The target is a GNAT family acetyltransferase from Lactobacillales.

Target sequence: MREKLKHAYQTERLVLAPVTIDDAPDMFEYASNPENAYYVFETNKTLEDTKDIIQKIFIENGLGKFGIFLNEKLIGTIYFLNLDDRNKSAELSYVLNKKFEGHGYATEAAIKLRDIFFTELEGERLYARHTFDNLKSMNLIARIGMKIEGTLRKSYCFHGRQVDLAIWSMTRDDL

Starting antibody Fv, numbered sequentially along each chain: VH: DVQLQESGPSLVKPSQTLSLTCSVTGDSIKDMSGSWIRKFPGNRLEYMGYVLPDGFTYYNPSLKSRISITRDTSKNQYYLDLNSVTTEDTATYYCANKGYDYWGQGTLVTVSA VL: DIVLTQSPATLSVTPGNSVSLSCRASQSVIDQLHWYQQKSHESPRLLIKAASTRMSGIPSRFSGSGSGTDFTLSINSVETEDFGMYFCQQVLEAPSTFGGGTKLEIK

Structure prediction before any mutation:
């Protein structure tokens, strides 16, 4: 599974490729926007905060993590979490710059990674989680073919509150 | 503090390969994207292609069978090869960074018999 | 390819007056449009990125506006150093494309 991951993948309009420090200004554009950060992470206050995230998350722990590039611009990230070679499973997670919503970019990226996971990586189970009021994530997850599995009760600390997460999955047979 | 500079021949004969170098100082191209743009006589600009830090290349479909963009991170240089040139490839050639806030000075290449 | 149409092709202005330069895209580029100035024998100079963000070191008399398909570069109180060519570039979709330019010249 891990040894089959490529450095870059191409879709109709997008390139999914590793993130570097040079992408920090583009990431800061959405990571510093409170509306973009609401469901994902604390708003980045400075460009240096964003560089630290890139270094820690996307470089030092970058396996299976991709920038979503439209032309040369980083417009979001999409990645596999919890890659499990033994159980052939992974979690799909993403964030898109709010400015680029409404054009099918997140769906296009998610379909590409979904297909890579089940075909090239020979995966069996792909899953995703979201807070129940995050309708955009829910709609994308449903659109790419996942089925709801249940509720992870009080599984996430979100802005000082313990909240439930919805968990969705799909298997290779669902394609 | 980043500087880019194009170099290469100013005259190329038809059917030959045009080869240019973009030398970068002030930062490492290991983490940079690089682009090539050309300006024809008459002020028309054409985007030629780019290379991402991981080595992924994009080429304008108008050039795809003729163009190659490569790099050497140890020399901190990007390269442009354009095969089978004609007089229509006469232009000033630029390299630029991803943000387009740094451009080389440009190099005029004339394609003439 | 996304076609960018700049108008007018040539704009004659007396220094001290204000002008507006137009760039129209054949389809939406959101706000992913850059404006450049290019003087004779120089490389392009990025003035405005992403429709409205003025680059560091660019005089405040330059401003950009618009989104989607219609974009404007405004120059308030044109100075003699402002004469030259102006280009727009869309950076949303590959291949990135440029407008045909507007020549700003002294009246």
């Amino acid at each position: 599974m891990r040894e089959k991951l490529k450095h870059a993948y191409q879709t109709e309009r997008l390139v999914l490729a590793p993130v570097t420090i040079d992408d920090a200004p583009d990431m800061f554009e959405y990571a510093s926007n409170p509306e973009n950060a609401y469901y994902v992470f604390e708003t980045n206050k400075t460009l240096e905060d964003t560089k630290d995230i890139i270094q820690k998350i996307f470089i030092e722990n970058g396996l299976g993590k991709f920038g979503i590039f439209l032309n040369e611009k980083l417009i979001g990230t999409i990645y596999f979490l919890n890659l499990d070679d033994r159980n052939k499973s992974a979690e799909l997670s993403y964030v898109l710059n709010k400015k680029f919503e409404g054009h099918g970019y997140a769906t296009e990226a998610a379909i590409k990674l979904r297909d890579i996971f089940f075909t090239e990586l020979e995966g069996e189970r792909l899953y995703a989680r979201h807070t129940f009021d995050n309708l955009k994530s829910m709609n994308l997850i449903a659109r790419i073919g996942m089925k709801i599995e249940g509720t992870l009760r009080k599984s996430y600390c979100f802005h000082g509150r313990q909240v439930d997460l919805a968990i969705w999955s799909m298997t290779r047979d669902d394609l | 503090d980043v500087q880019l500079q194009e170099s290469g021949p100013s005259l190329v004969k038809p059917s030959q390969t045009l080869s240019l170098t973009c030398s970068v100082t002030g930062d490492s191209i290991k983490d940079m994207s690089g682009s090539w743009i050309r300006k024809f006589p008459g002020n028309r600009l054409e985007y030629m292609g780019y290379v991402l830090p991981d080595g992924f290349t994009y080429y304008n479909p108008s050039l795809k069978s003729r163009i190659s963009i490569t790099r050497d991170t140890s020399k901190n240089q990007y390269y442009l090869d354009l095969n089978s040139v004609t007089t229509e490839d006469t232009a000033t050639y630029y390299c630029a960074n991803k943000g387009y806030d740094y451009w080389g000075q440009g190099t005029l290449v004339t394609v003439s018999a | 390819d996304i076609v960018l149409t700049q108008s007018p092709a040539t704009l004659s202005v007396t220094p001290g007056n204000s002008v507006s330069l137009s760039c129209r895209a054949s389809q939406s580029v959101i706000d992913q449009l850059h404006w450049y100035q290019q003087k004779s024998h120089e490389s392009p100079r990025l003035l405005i990125k992403a429709a409205s963000t003025r680059m560091s070191g660019i005089p405040s008399r330059f401003s950009g506006s618009g989104s989607g398909t219609d974009f404007t570069l405004s120059i308030n109180s044109v100075e003699t150093e402002d004469f030259g060519m102006y280009f727009c570039q869309q950076v949303l979709e590959a291949p990135s494309t440029f407008g045909g330019g507007t020549k700003l010249e002294i009246k």

All structures and effects on binding described here come from computation, and none has been measured.

Problem: What happens when the starting design takes VH P53G + VL E93L?

Solution: The pair is predicted to strengthen binding and becomes the parent. In CDR-L3, VL E93 only grazed target N71, whereas leucine makes a nonpolar contact with target L70. In CDR-H2, glycine gives up most of the proline's contact with target T20. VH D31, S33 and L52 gain contacts with target T20, D22 and F69, respectively, while VH S35 loses its hydrogen bond to target E72. The leucine plausibly helps, but neither mutation is isolated.

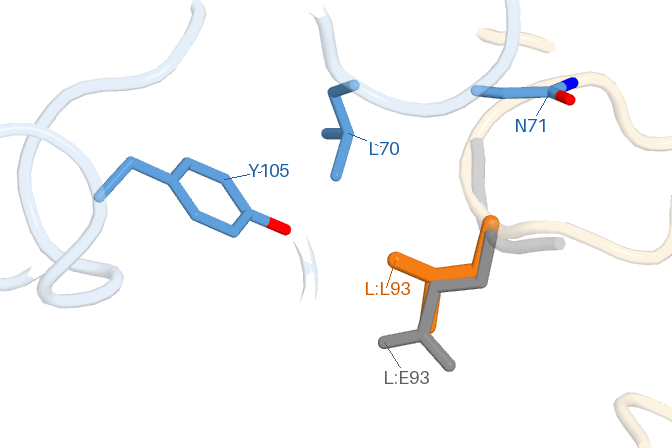
VL E93L near target L70, N71 and Y105, with the old side chain gray, the new one orange and target residues blue. These views use one predicted model apiece and draw its polar contacts as dashes; only those that persist from model to model count as bonds in the text.

Problem: How does VH S33Q + VL D31H compare with the parent?

Solution: It is predicted to be severely damaging. In the parent, VH S33 in CDR-H1 makes a backbone hydrogen bond to target D22, and VL D31 in CDR-L1 forms a salt bridge with target K99. The variant cannot be placed reliably, so its contacts are unknown, though histidine lacks the negative charge that bridge needs.

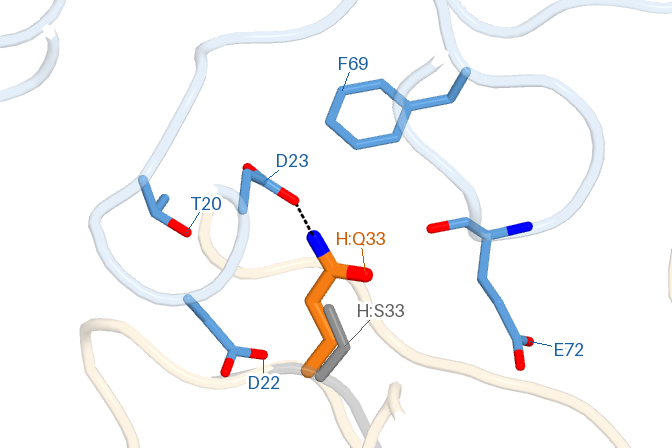
VH S33Q with target T20, D22, D23, F69 and E72.

Problem: What does VH S35E + VL L93I do?

Solution: A large weakening of binding is predicted. Glutamate at VH 35 in CDR-H1 puts a negative charge beside target E72, where repulsion is likely. Framework residue VH Y47 loses its hydrogen bond to E72, and VH D31 lets go of target T20. VL I93 also misses the leucine's contact with target L70, so the blame cannot be apportioned.

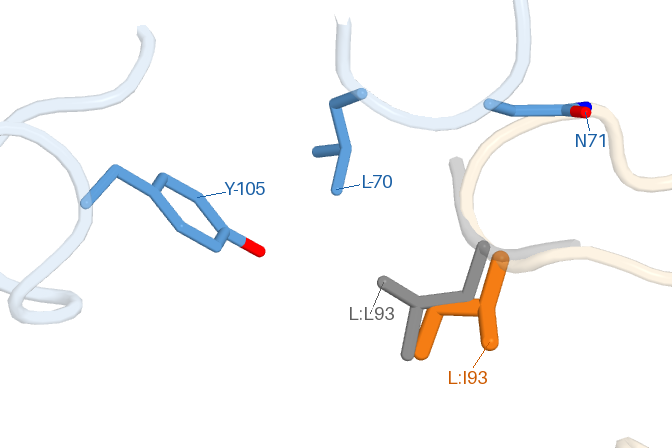
VL L93I beside target L70, N71 and Y105.

Problem: What is the effect of VH L52W in CDR-H2?

Solution: It is predicted to destabilize the complex. Tryptophan keeps the leucine's contact with target F69 and adds target A17, and VH S35 regains its bond to target E72. However, VH S33, Y50 and D54 lose contacts with target D22, N71 and P18, respectively. The broad, rigid ring may unsettle its neighbors.

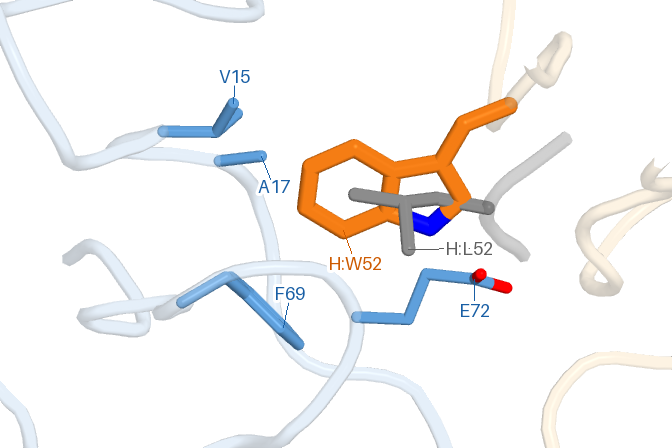
VH L52W among target V15, A17, F69 and E72.

Problem: How does VL D31P fare?

Solution: This mutation is predicted to be highly deleterious, and no dependable bound structure emerges. Proline cannot reproduce the aspartate's salt bridge to target K99, and it also constrains the CDR-L1 backbone. Either effect could contribute.

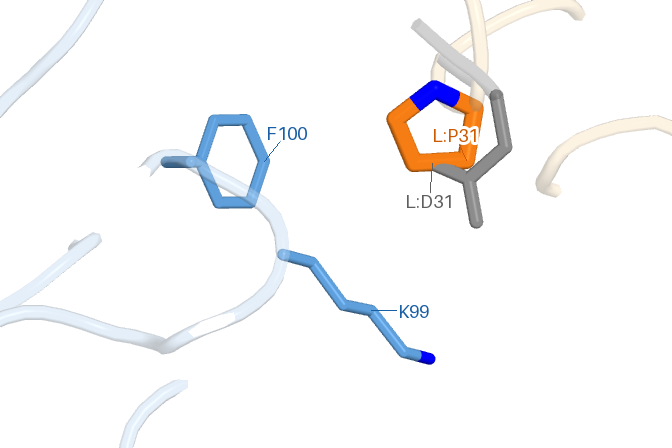
VL D31P next to target K99 and F100.

Problem: What follows from VH S33K + VH L52V?

Solution: Binding is predicted to weaken sharply. VH K33 keeps the backbone hydrogen bond to target D22, adds a salt bridge to target D23 and bonds to the backbone of target E72. But the shorter VH V52 leaves target F69 and only brushes target T20. VH D31 loses its hold on T20, and VH Y50 its bond to the backbone of target N71. A new salt bridge need not pay for losses around it.

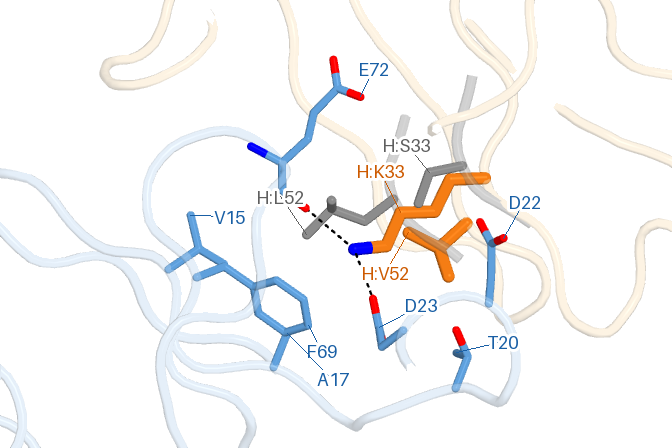
VH S33K + VH L52V with target V15, A17, T20, D22, D23, F69 and E72.

Problem: What does VL A94F in CDR-L3 do?

Solution: It is predicted to destabilize the complex greatly. Both alanine and phenylalanine lie against target N71. Elsewhere, VH L52 gains contact with target E72 and VH D31 stops packing against target T20. These shifts do not explain so large an effect, although the ring may be too bulky here.

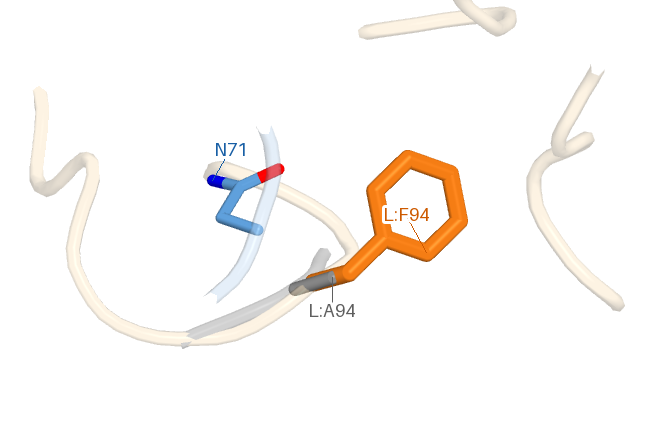
VL A94F beside target N71.

Problem: How does the parent respond to VH G53L + VL L92A?

Solution: The combination is predicted to be very damaging, and its placement is uncertain. VL L92 in CDR-L3 rests against target L70 and F100, a hydrophobic patch that alanine is probably too short to cover. VH G53 hardly meets target T20, and a leucine there could impose a separate cost.

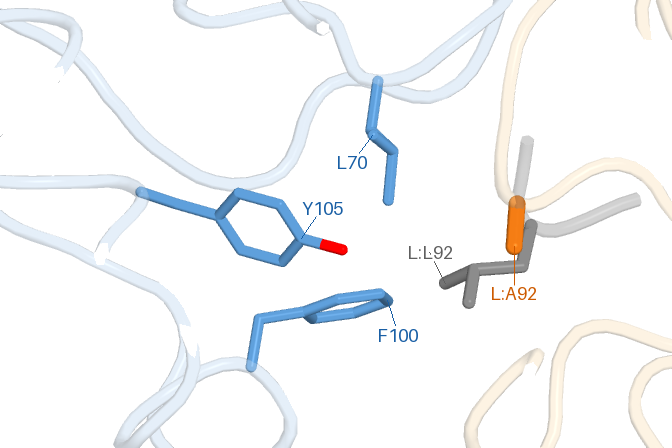
VL L92A with target L70, F100 and Y105.

Problem: What is the result of VL I30A in CDR-L1?

Solution: Much weaker binding is predicted. Isoleucine nestles against target K99, F100 and H103, while alanine makes no lasting contact. VH D31 also loses its packing against target T20. This single mutation suggests that the target loop needs a substantial nonpolar partner.

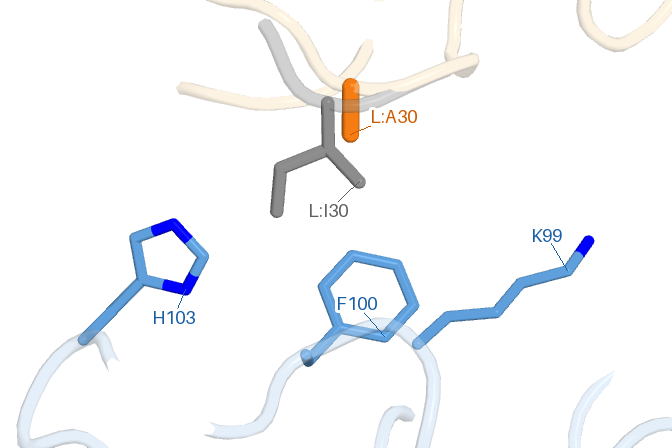
VL I30A facing target K99, F100 and H103.

Problem: Where does VH G53P + VL D31V stand?

Solution: It is predicted to be strongly deleterious, with no trustworthy bound arrangement. Proline restores the starting residue near target T20, while valine removes the charge that pairs with target K99. Every replacement of VL D31 so far accompanies a large predicted loss, which casts suspicion on the valine.

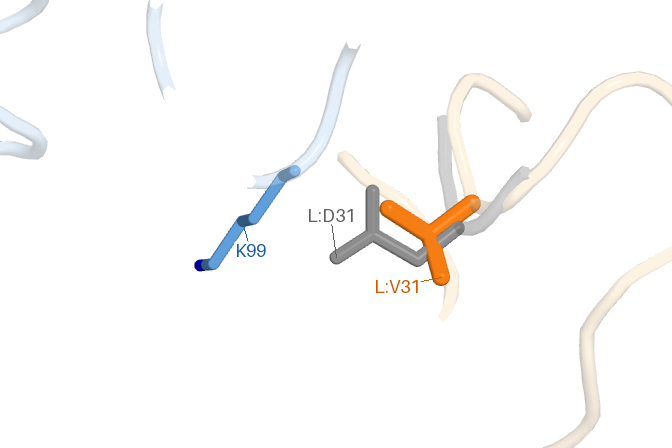
VL D31V near target K99.

Problem: What comes of VH Y50K + VL L93R?

Solution: The pair is predicted to weaken binding drastically. In the parent, VH Y50 in CDR-H2 bonds to the backbone of target N71 and lies against N71 and E72, while VL L93 touches target L70. Both become flexible, charged residues. The variant's position is too uncertain to show which contacts survive.

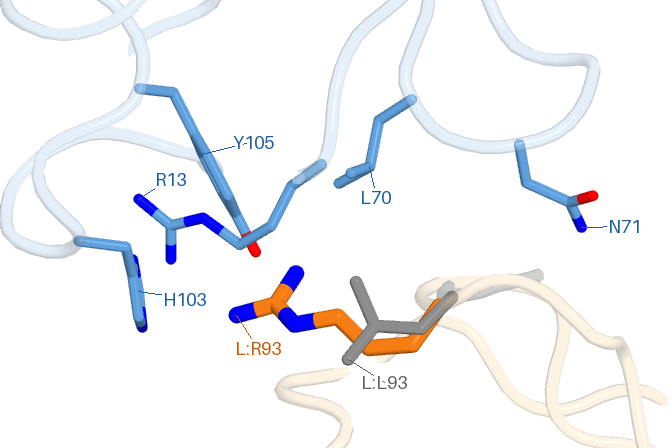
VL L93R, with the variant laid onto the parent's pose, near target R13, L70, N71, H103 and Y105.

Problem: What does VH G53P + VL I30L do?

Solution: This variant is predicted to be damaging. VL L30 keeps target F100 and H103 but loses target K99. VH P53 settles against target T20 and VH S35 bonds to target E72, while VH D31 and L52 lose packing against target T20 and F69. Isoleucine's branching may fit better, but the mutations are not separated.

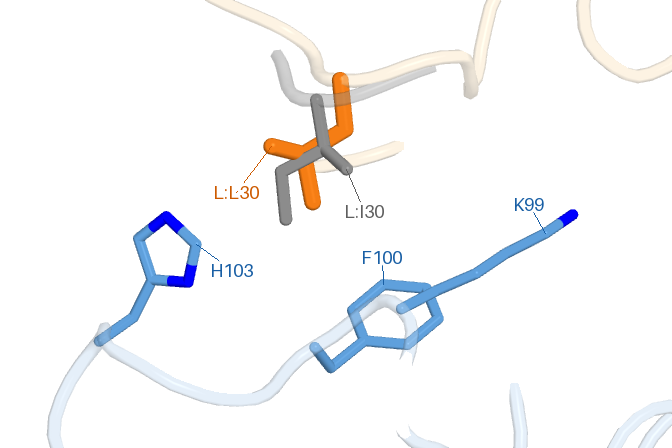
VL I30L with target K99, F100 and H103.

Problem: How does VH M32K + VH L52R perform?

Solution: It is predicted to stabilize the complex and becomes the new parent. In CDR-H1, VH M32 scarcely reached target D22, but lysine lies against it, bringing positive charge toward an acidic helix. VH R52 keeps the contact with target F69 and adds a hydrogen bond to the backbone of target P18, as suits a long chain with a polar tip. VH S35 regains its bond to target E72, although VH D31, Y50 and D54 lose packing against target T20, N71 and P18. The credit belongs to the pair.

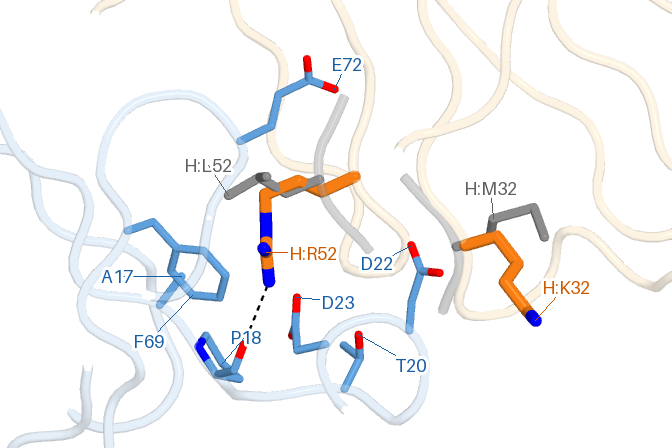
VH L52R + VH M32K among target A17, P18, T20, D22, D23, F69 and E72.

Problem: What is the effect of VH G55D in CDR-H2?

Solution: The mutation is predicted to be neutral and is not kept. Neither residue makes lasting contact with the target, which probably explains the indifference. VH Y50 loses its bond to the backbone of target N71 at no evident cost.

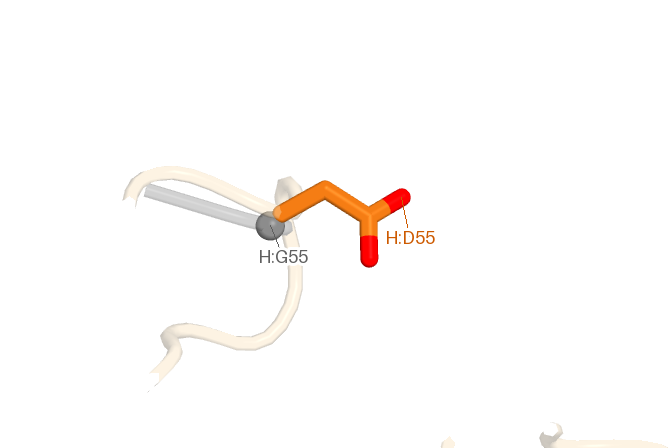
VH G55D, with no target residue close enough to be drawn.

Problem: How does VH Y100K + VL V91T compare?

Solution: The pair is predicted to be tolerated, without gain, so the parent stays. In CDR-H3, lysine trades the tyrosine's hydrogen bond and packing with target E72 for a salt bridge. VL T91 keeps the backbone hydrogen bond to target N71, which needs no particular side chain. VH S35, VL I30 and VL L93 lose contacts with target E72, K99 and L70, perhaps offsetting the bridge.

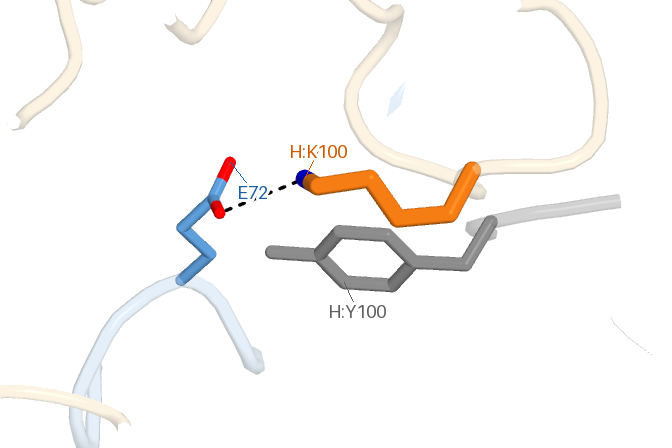
VH Y100K beside target E72.

Problem: What happens with VH Y50R + VL L93I?

Solution: Predicted binding is essentially unchanged, and the parent is retained. Arginine preserves the tyrosine's contacts with target E72 and the backbone of target N71, and makes a further hydrogen bond to N71. VL I93 again misses target L70, and VH S35 loses its bond to E72. Since L93I can be accommodated here, VH S35E looks the likelier cause of their earlier joint loss.

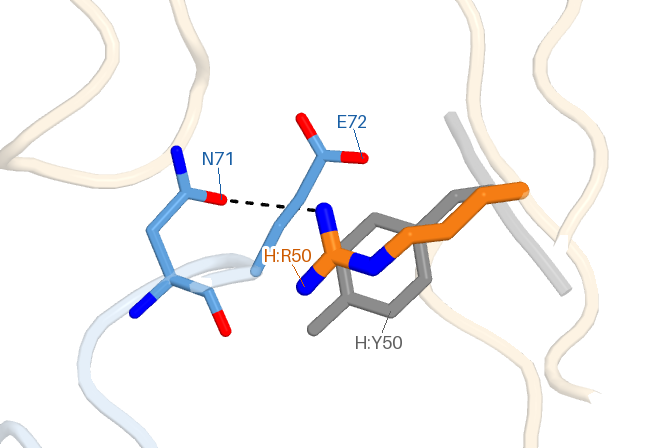
VH Y50R with target N71 and E72.

Problem: What does VH G53P do by itself?

Solution: It is predicted to be beneficial and is carried forward. Glycine has no stable contact in this parent, whereas proline rests against target T20, and VH D54 regains target P18. The ring may both fill space and steady CDR-H2. This suggests that the partner mutations drove the earlier losses with G53P, and that VL E93L drove the first gain, although the parents differ.

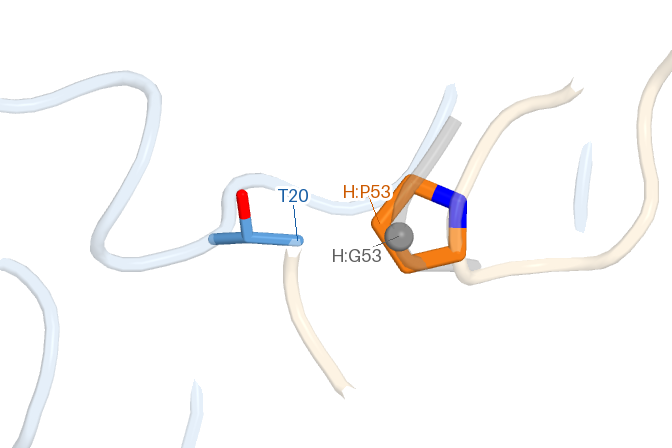
VH G53P next to target T20.

The best design overall carries VH M32K + VH L52R + VL E93L, with VH P53 restored. It is predicted to bind far more strongly than the starting design, through a confidently modelled interface.

Final sequence: VH: DVQLQESGPSLVKPSQTLSLTCSVTGDSIKDKSGSWIRKFPGNRLEYMGYVRPDGFTYYNPSLKSRISITRDTSKNQYYLDLNSVTTEDTATYYCANKGYDYWGQGTLVTVSA VL: DIVLTQSPATLSVTPGNSVSLSCRASQSVIDQLHWYQQKSHESPRLLIKAASTRMSGIPSRFSGSGSGTDFTLSINSVETEDFGMYFCQQVLLAPSTFGGGTKLEIK

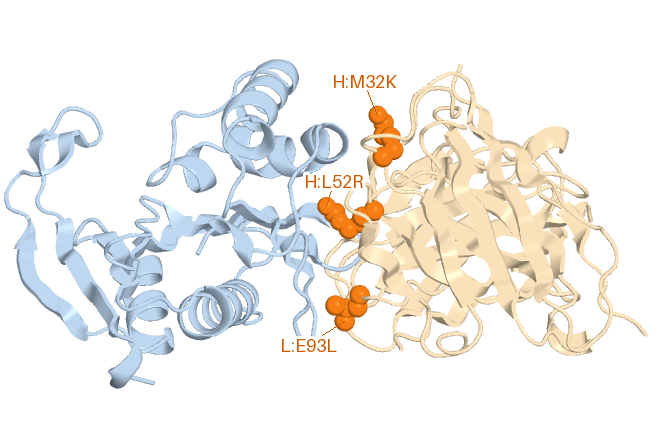
The whole final complex, with the target pale blue, the binder pale orange and side chains that differ from the start as orange spheres.

The predictions favor a binder that surrounds the target's N71–E72 loop with hydrogen bonds. VH S35, Y47 and Y100 meet E72, while VH Y50 and the VL V91 backbone meet N71. Positive charge suits the target's acidic helix, with VH K98 bridging to D23 and D26 and VH K32 against D22. Along the neighboring target surface, the favored residues are a long hydrogen-bond donor at VH 52 for P18 and F69, and proline at VH 53 for T20. VH F56, never varied, covers target A8, Q10 and V15.

On the VL side, the predictions favor isoleucine at 30 against target K99, F100 and H103, aspartate at 31 opposite K99, and leucines at 92 and 93 over target L70. They argue against shrinking VL I30, replacing VL D31, or placing large aromatic rings at VH 52 or VL 94. With less certainty, because the mutations came in pairs, they also disfavor an acid beside target E72 and a small residue at VL 92.